Side-chain changes in a minibinder against YhbY

The target was YhbY, a ribosome assembly RNA-binding protein from Bacillota.

Target sequence: MLKGNQKRYLKGLANGISQRYLLGKGEIDEAFLKQIDAALEAKELIKVGLLPSCSLTSKEAGSVLAEKTGAELVQTIGKVAVLYRKSSKLPKIVLPE

Starting minibinder: GFHPPDFTITTKADYLAVSNYVLDYLPKNPDSDDVDEADKFLEEVNEKYGDVAQAGFEEIVVQ

Modelled complex:
């Protein structure tokens, strides 16, 4: 469970992220979850953007992705969900106390 | 209390300036009610200006 200051720290770091993973009109399926899981393990903090064809809101998609991958939903910005999960193999982000 | 910045948001740079202002304000002003007000303000900005905020991403296509 992230503390409020940790969540805000991650929001600041996320403002520097220039890449996002795209979710199209398909449901969040096992293949997509596997890719997001690998991305979280590699980068810890990622953005998932919803294409206009996607029927989910960013809050809905972000919540499902967080639940299914064990990540935290940091924030939503329009059609983008920001997700965080500490890497088990190579942690990089040091959260404030 | 928290006094929202007086910005006009028409570009991603404008969005980032507002977002970073709020996120830099909070550690310098840790007093109680301001934190909740500032968090709510940023949430509203993210909702209203989400399209502007999302310009210029490099996109990673997922199967």
């Amino acid at each position: 469970m992230l503390k409020g200051n940790q969540k805000r720290y991650l929001k600041g770091l996320a403002n520097g992220i220039s890449q996002r993973y795209l979710l199209g009109k398909g449901e969040i399926d096992e293949a997509f979850l596997k890719q997001i899981d690998a991305a979280l393990e590699a980068k810890e903090l990622i953005k998932v953007g919803l294409l206009p064809s996607c029927s989910l809101t960013s809050k809905e998609a972000g919540s499902v992705l967080a639940e299914k991958t064990g990540a935290e939903l940091v924030q939503t910005i329009g059609k983008v969900a920001v997700l965080y999960r500490k890497s088990s193999k190579l942690p990089k982000i040091v959260l404030p106390e | 209390g928290f006094h929202p910045p007086d910005f006009t948001i028409t570009t991603k740079a404008d969005y980032l300036a507002v977002s970073n202002y709020v996120l830099d304000y909070l550690p310098k002003n840790p007093d109680s009610d301001d934190v909740d007000e500032a968090d709510k303000f940023l949430e509203e900005v993210n909702e209203k200006y989400g399209d502007v905020a999302q310009a210029g991403f490099e996109e990673i296509v997922v199967q």

All structures were generated by a model, and all effects on binding were predicted from those structures rather than measured.

The first variant, D39N, was predicted to bind far worse than the starting design. D39, in the binder's second helix, had formed a salt bridge with target R8, and with asparagine there the binder could not be placed reliably on the target. Asparagine is close to aspartate in size but uncharged, which suggested that the negative charge mattered. The change was dropped.

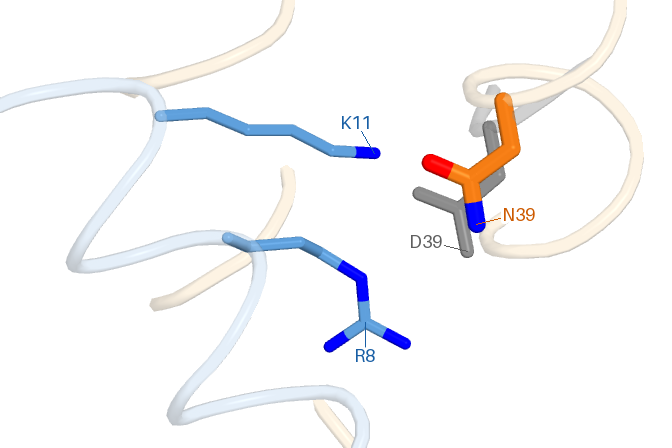
D39N overlaid on the earlier design's pose near target R8 and K11, with the old side chain in gray, the new one in orange and target residues in blue. Each close-up shows one of several predicted models, with close polar atoms joined by dashes; some don't hold up in repeat predictions, and the text doesn't count them.

Y15W/V62I was predicted to bind about as well as the starting design. In the binder's first helix, Y15 had rested against target I77, and the larger tryptophan also reached target N15. In the binder's C-terminal loop, isoleucine at 62 kept the valine's contacts with target F32 and Q35 and added target Y21. The extra packing brought no evident benefit, and neither change was kept.

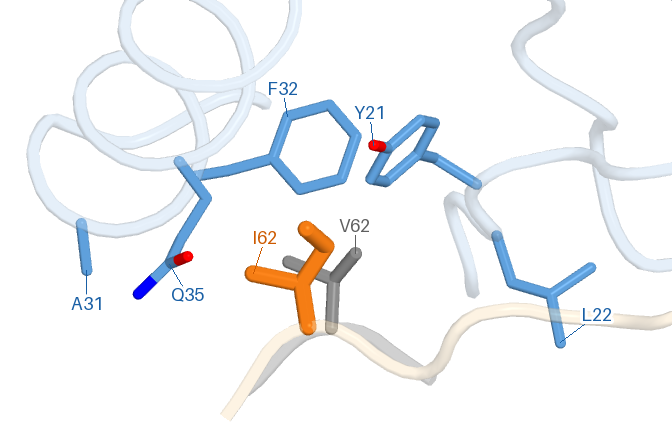
V62I with target Y21, L22, A31, F32 and Q35.

Q63M left predicted binding essentially unchanged. The binder's last residue grazed target Q35 as glutamine and target A31 as methionine. Such a marginal position probably offered little surface for a hydrophobic side chain to cover, and glutamine stayed.

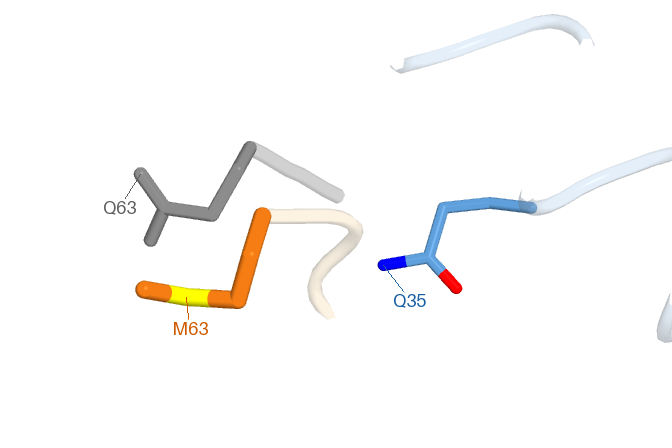
Q63M with target Q35.

F57L/V62I also made no clear difference to predicted binding. F57, in the binder's C-terminal loop, had lain against target S18, Q19, R20 and K47, and leucine retained all but Q19. Binder I62 touched target Y21 and Q35, whereas valine had touched F32 and Q35. The aromatic ring at 57 appeared dispensable, at least in this pairing, but the variant was not adopted.

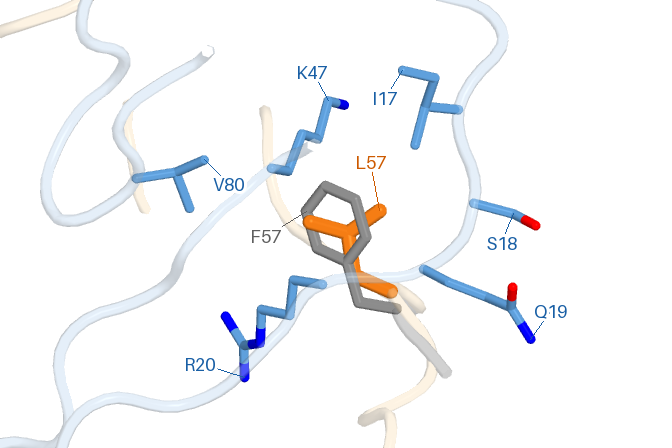
F57L with target I17, S18, Q19, R20, K47 and V80.

With D39Y, the design was predicted to bind far worse. Tyrosine replaced the binder's salt-bridge partner for target R8 with a bulky neutral ring, and no dependable model of the complex emerged. Bulk may have contributed, but loss of charge would account for both this result and that of D39N. Aspartate was retained.

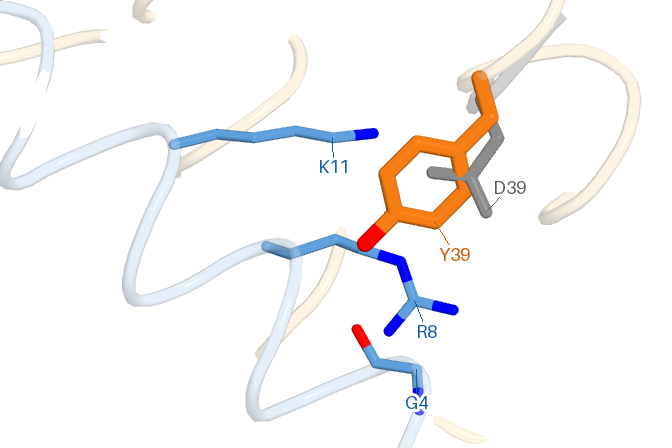
D39Y overlaid on the earlier design's pose, with target G4, R8 and K11.

E43D was predicted to bind much like the starting design and was set aside. E43, in the binder's second helix, had made a salt bridge with target K59, while the shorter aspartate only brushed target K11. That bridge therefore seemed to contribute little, in contrast to the one with target R8.

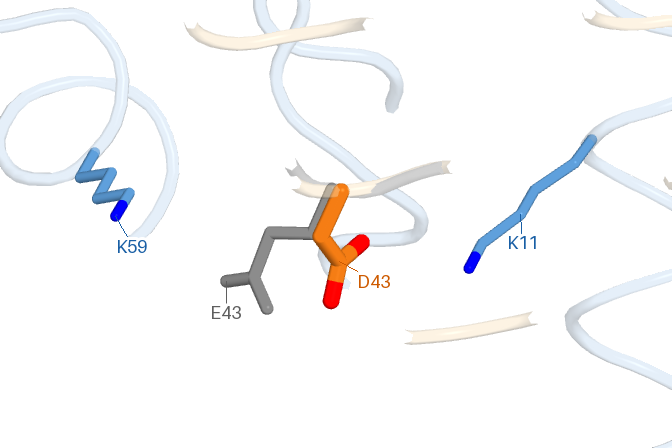
E43D with target K11 and K59.

A53F made predicted binding far worse and was discarded. A53, in the binder's second helix, had been in faint contact with target I77, and the variant had no trustworthy bound arrangement. A plausible reading was that a phenyl ring did not fit where a methyl group had, crowding either the target or the binder's own fold.

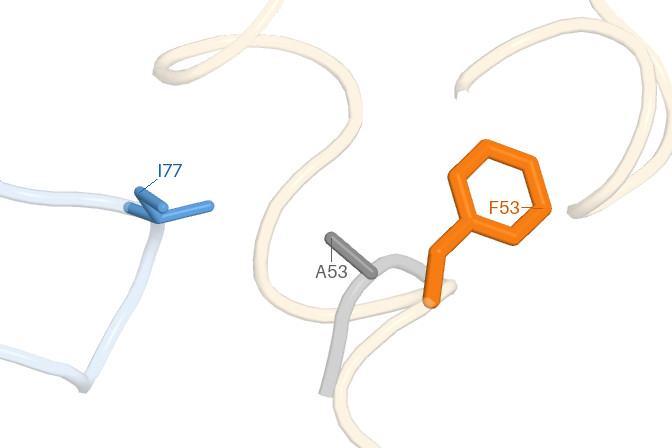
A53F with target I77.

The D39K variant was predicted to bind far worse than the starting design, which remained the best design so far. Lysine put a positive charge where the binder's aspartate had paired with target R8, and the binder's placement again became uncertain. Repulsion was possible, but the feature shared by asparagine, tyrosine and lysine was the missing carboxylate, making it the likeliest cause.

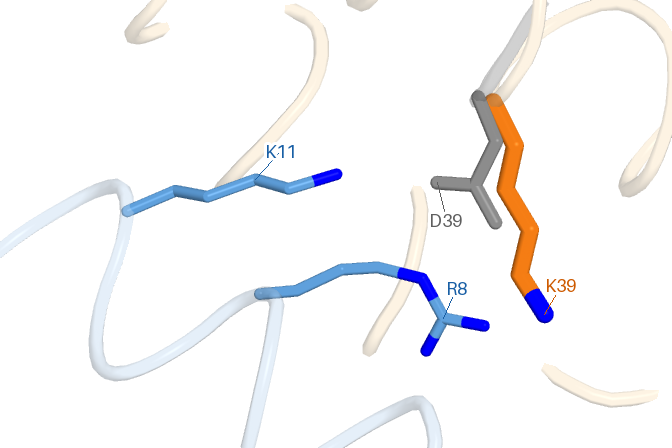
D39K overlaid on the earlier design's pose, with target R8 and K11.

E59I was predicted to bind worse and was not kept. In the binder's C-terminal loop, E59 had lain against target R20 and L22 and formed a salt bridge with R20. Isoleucine retained only the L22 contact, and the neighboring binder residue E58 stopped packing against target Q19. A branched hydrophobic side chain apparently served the leucine but could not replace glutamate beside the arginine.

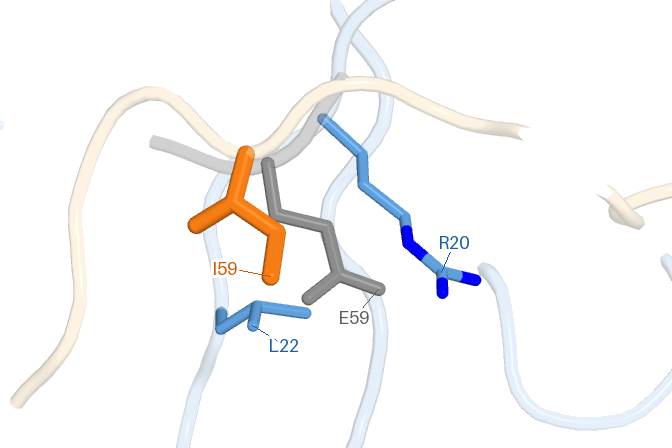
E59I with target R20 and L22.

Q54N was predicted to bind better, and this variant became the best design so far. Q54, in the binder's second helix, had contacted target V80. Asparagine preserved that contact and added a hydrogen bond to the backbone of target I77, a strand residue. Being shorter by one methylene probably put the amide at a suitable distance from that backbone.

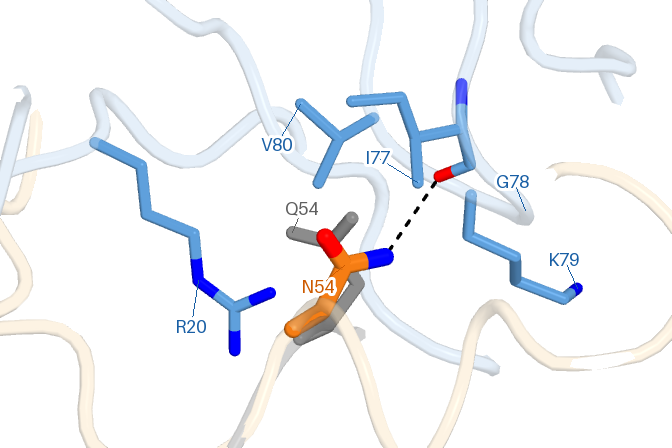
Q54N with target R20, I77, G78, K79 and V80.

Added to the Q54N design, F7I had no appreciable effect on predicted binding. Neither phenylalanine nor isoleucine at this loop position near the binder's N-terminus made a persistent contact with the target, in keeping with the outcome. Phenylalanine stayed.

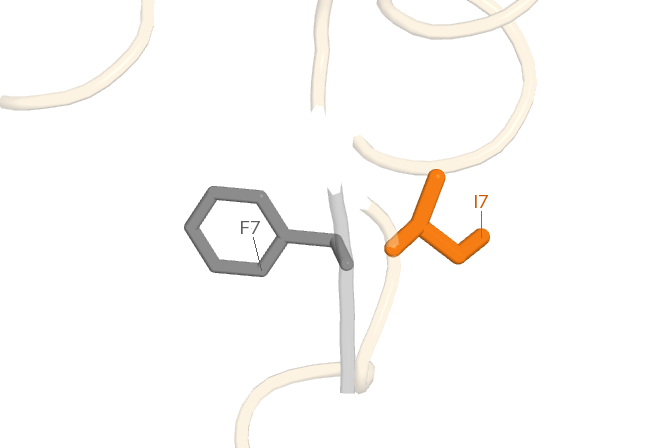
F7I, with no target residue close enough to be drawn.

I60V was predicted to bind about as well as the Q54N design. Binder I60, in the C-terminal loop, had packed against target Q19 and Y21, with its backbone hydrogen-bonded to those of target R20 and L22. Valine lost the bond to L22 but added packing against R20, while binder N46 gained a hydrogen bond to target Q75. Both side chains are hydrophobic and beta-branched, which suits an extended backbone and may explain the tolerance. The change was not carried forward.

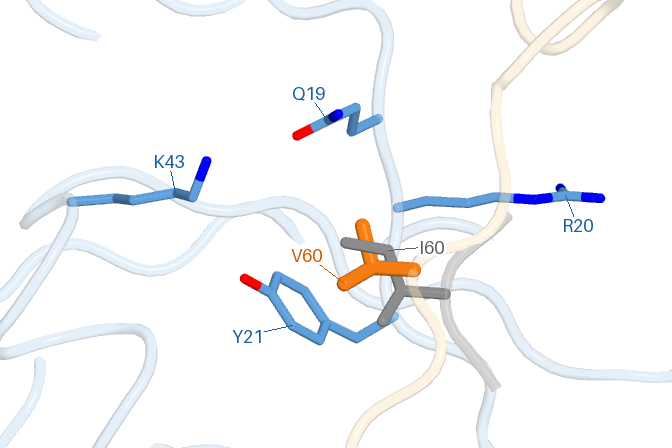
I60V with target Q19, R20, Y21 and K43.

The paired changes E43D/F57L were predicted to make the Q54N design bind better, and both were kept. Binder position 43 had no lasting target contact in this background as either glutamate or aspartate. Binder L57 again held target S18, R20 and K47 while giving up Q19. These contacts did not explain the gain, and neither change could be credited alone. Both had appeared in neutral variants before Q54N was present, so their effect may have depended on the surrounding sequence.

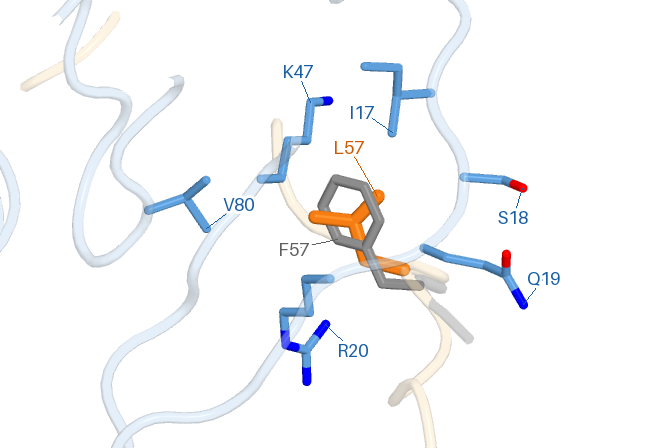
F57L in the E43D/F57L variant, with target I17, S18, Q19, R20, K47 and V80.

P27K was predicted to bind far better than E43D/Q54N/F57L and was carried forward. Position 27, in the binder's first helix, had no consistent target contact before or after, so the contacts offered no explanation. Proline lacks the backbone NH used in helical hydrogen bonding, and replacing it may have steadied the helix that presents binder L23 and L26 to target R8. An effect of the added charge could not be excluded.

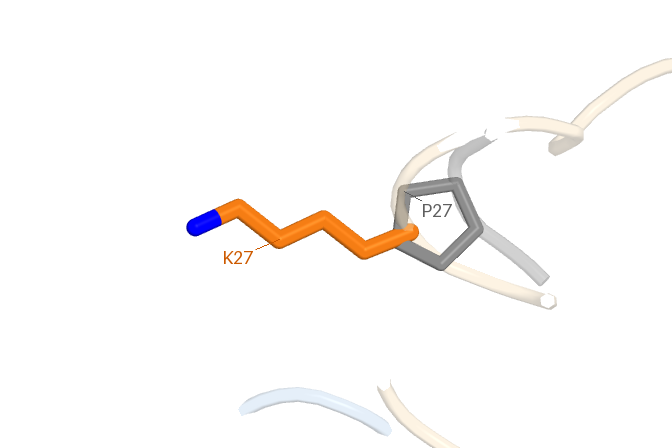
P27K, with no target residue near enough to be shown.

L23M/L57I was predicted to bind far worse than the best design so far and was rejected. In the binder's first helix, L23 had leaned on target R8 and K11, whereas methionine reached only K11. Isoleucine at binder position 57 kept target S18 and R20 but exchanged K47 for Q19. The hydrogen bond from binder N20 to target N15 also disappeared. Leucine may have fitted better against the aliphatic stems of the target's arginine and lysine side chains, although the loss could not be assigned to either position.

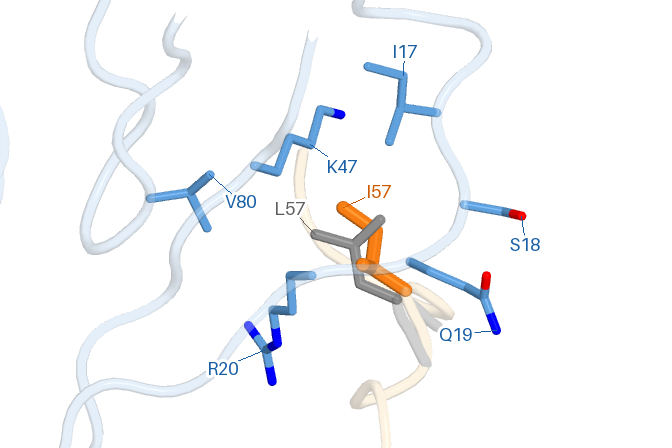
L57I with target I17, S18, Q19, R20, K47 and V80.

For N46I/I60Q, predicted binding was worse, and neither change was retained. Isoleucine at 46, in the binder's second helix, still touched target I77 but lacked the backbone hydrogen bond that N46 had made with target G78. Binder Q60 kept its backbone bond to target R20 and its contacts with Q19 and Y21, lost the packing against R20, and added a hydrogen bond to target K43. Binder L57 and E58 also gained backbone hydrogen bonds to target R20. The new polar contacts evidently did not offset the losses, though either change could have been responsible.

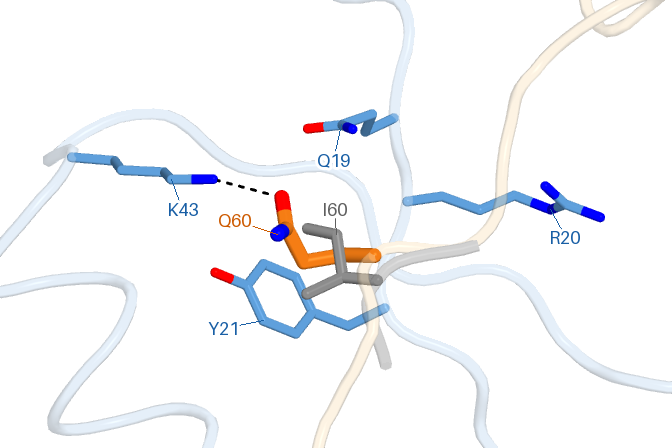
I60Q with target Q19, R20, Y21 and K43.

The best design overall was P27K/E43D/Q54N/F57L. It was predicted to bind far better than the starting design, and its interface was modelled with confidence.

Final sequence: GFHPPDFTITTKADYLAVSNYVLDYLKKNPDSDDVDEADKFLDEVNEKYGDVANAGLEEIVVQ

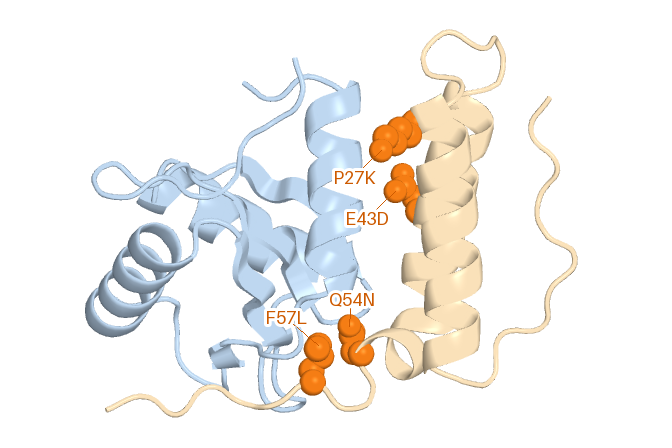
The whole final complex, with the target in pale blue, the binder in pale orange and the side chains that differ from the start as orange spheres.

Against the helical face of YhbY, the predictions favored aspartate at binder position 39, paired with target R8. Binder leucines 23 and 26 lay against the same arginine, with L23 also covering target K11. Target N15 received packing from binder L16 and hydrogen bonds from binder S19 and N20, though these residues, like L26, were never varied. Around target I77, G78 and V80, the favored binder had a short amide at 54, a small side chain at 53 and asparagine at 46, the last tested only in a paired change.

Along target S18 to L22, the predictions favored a binder loop held by backbone hydrogen bonds from positions 58 and 60, with leucine or phenylalanine at 57, glutamate at 59, and isoleucine or valine at 60. The glutamate's salt bridge was absent from the final model, so the reason for that preference remained uncertain. Away from the target, lysine was favored over proline at binder position 27, while the variants involving 7, 15, 62 and 63 made little difference. The predictions argued against removing the charge at 39, adding bulk at 53, placing isoleucine at 59, and making the paired changes L23M/L57I or N46I/I60Q.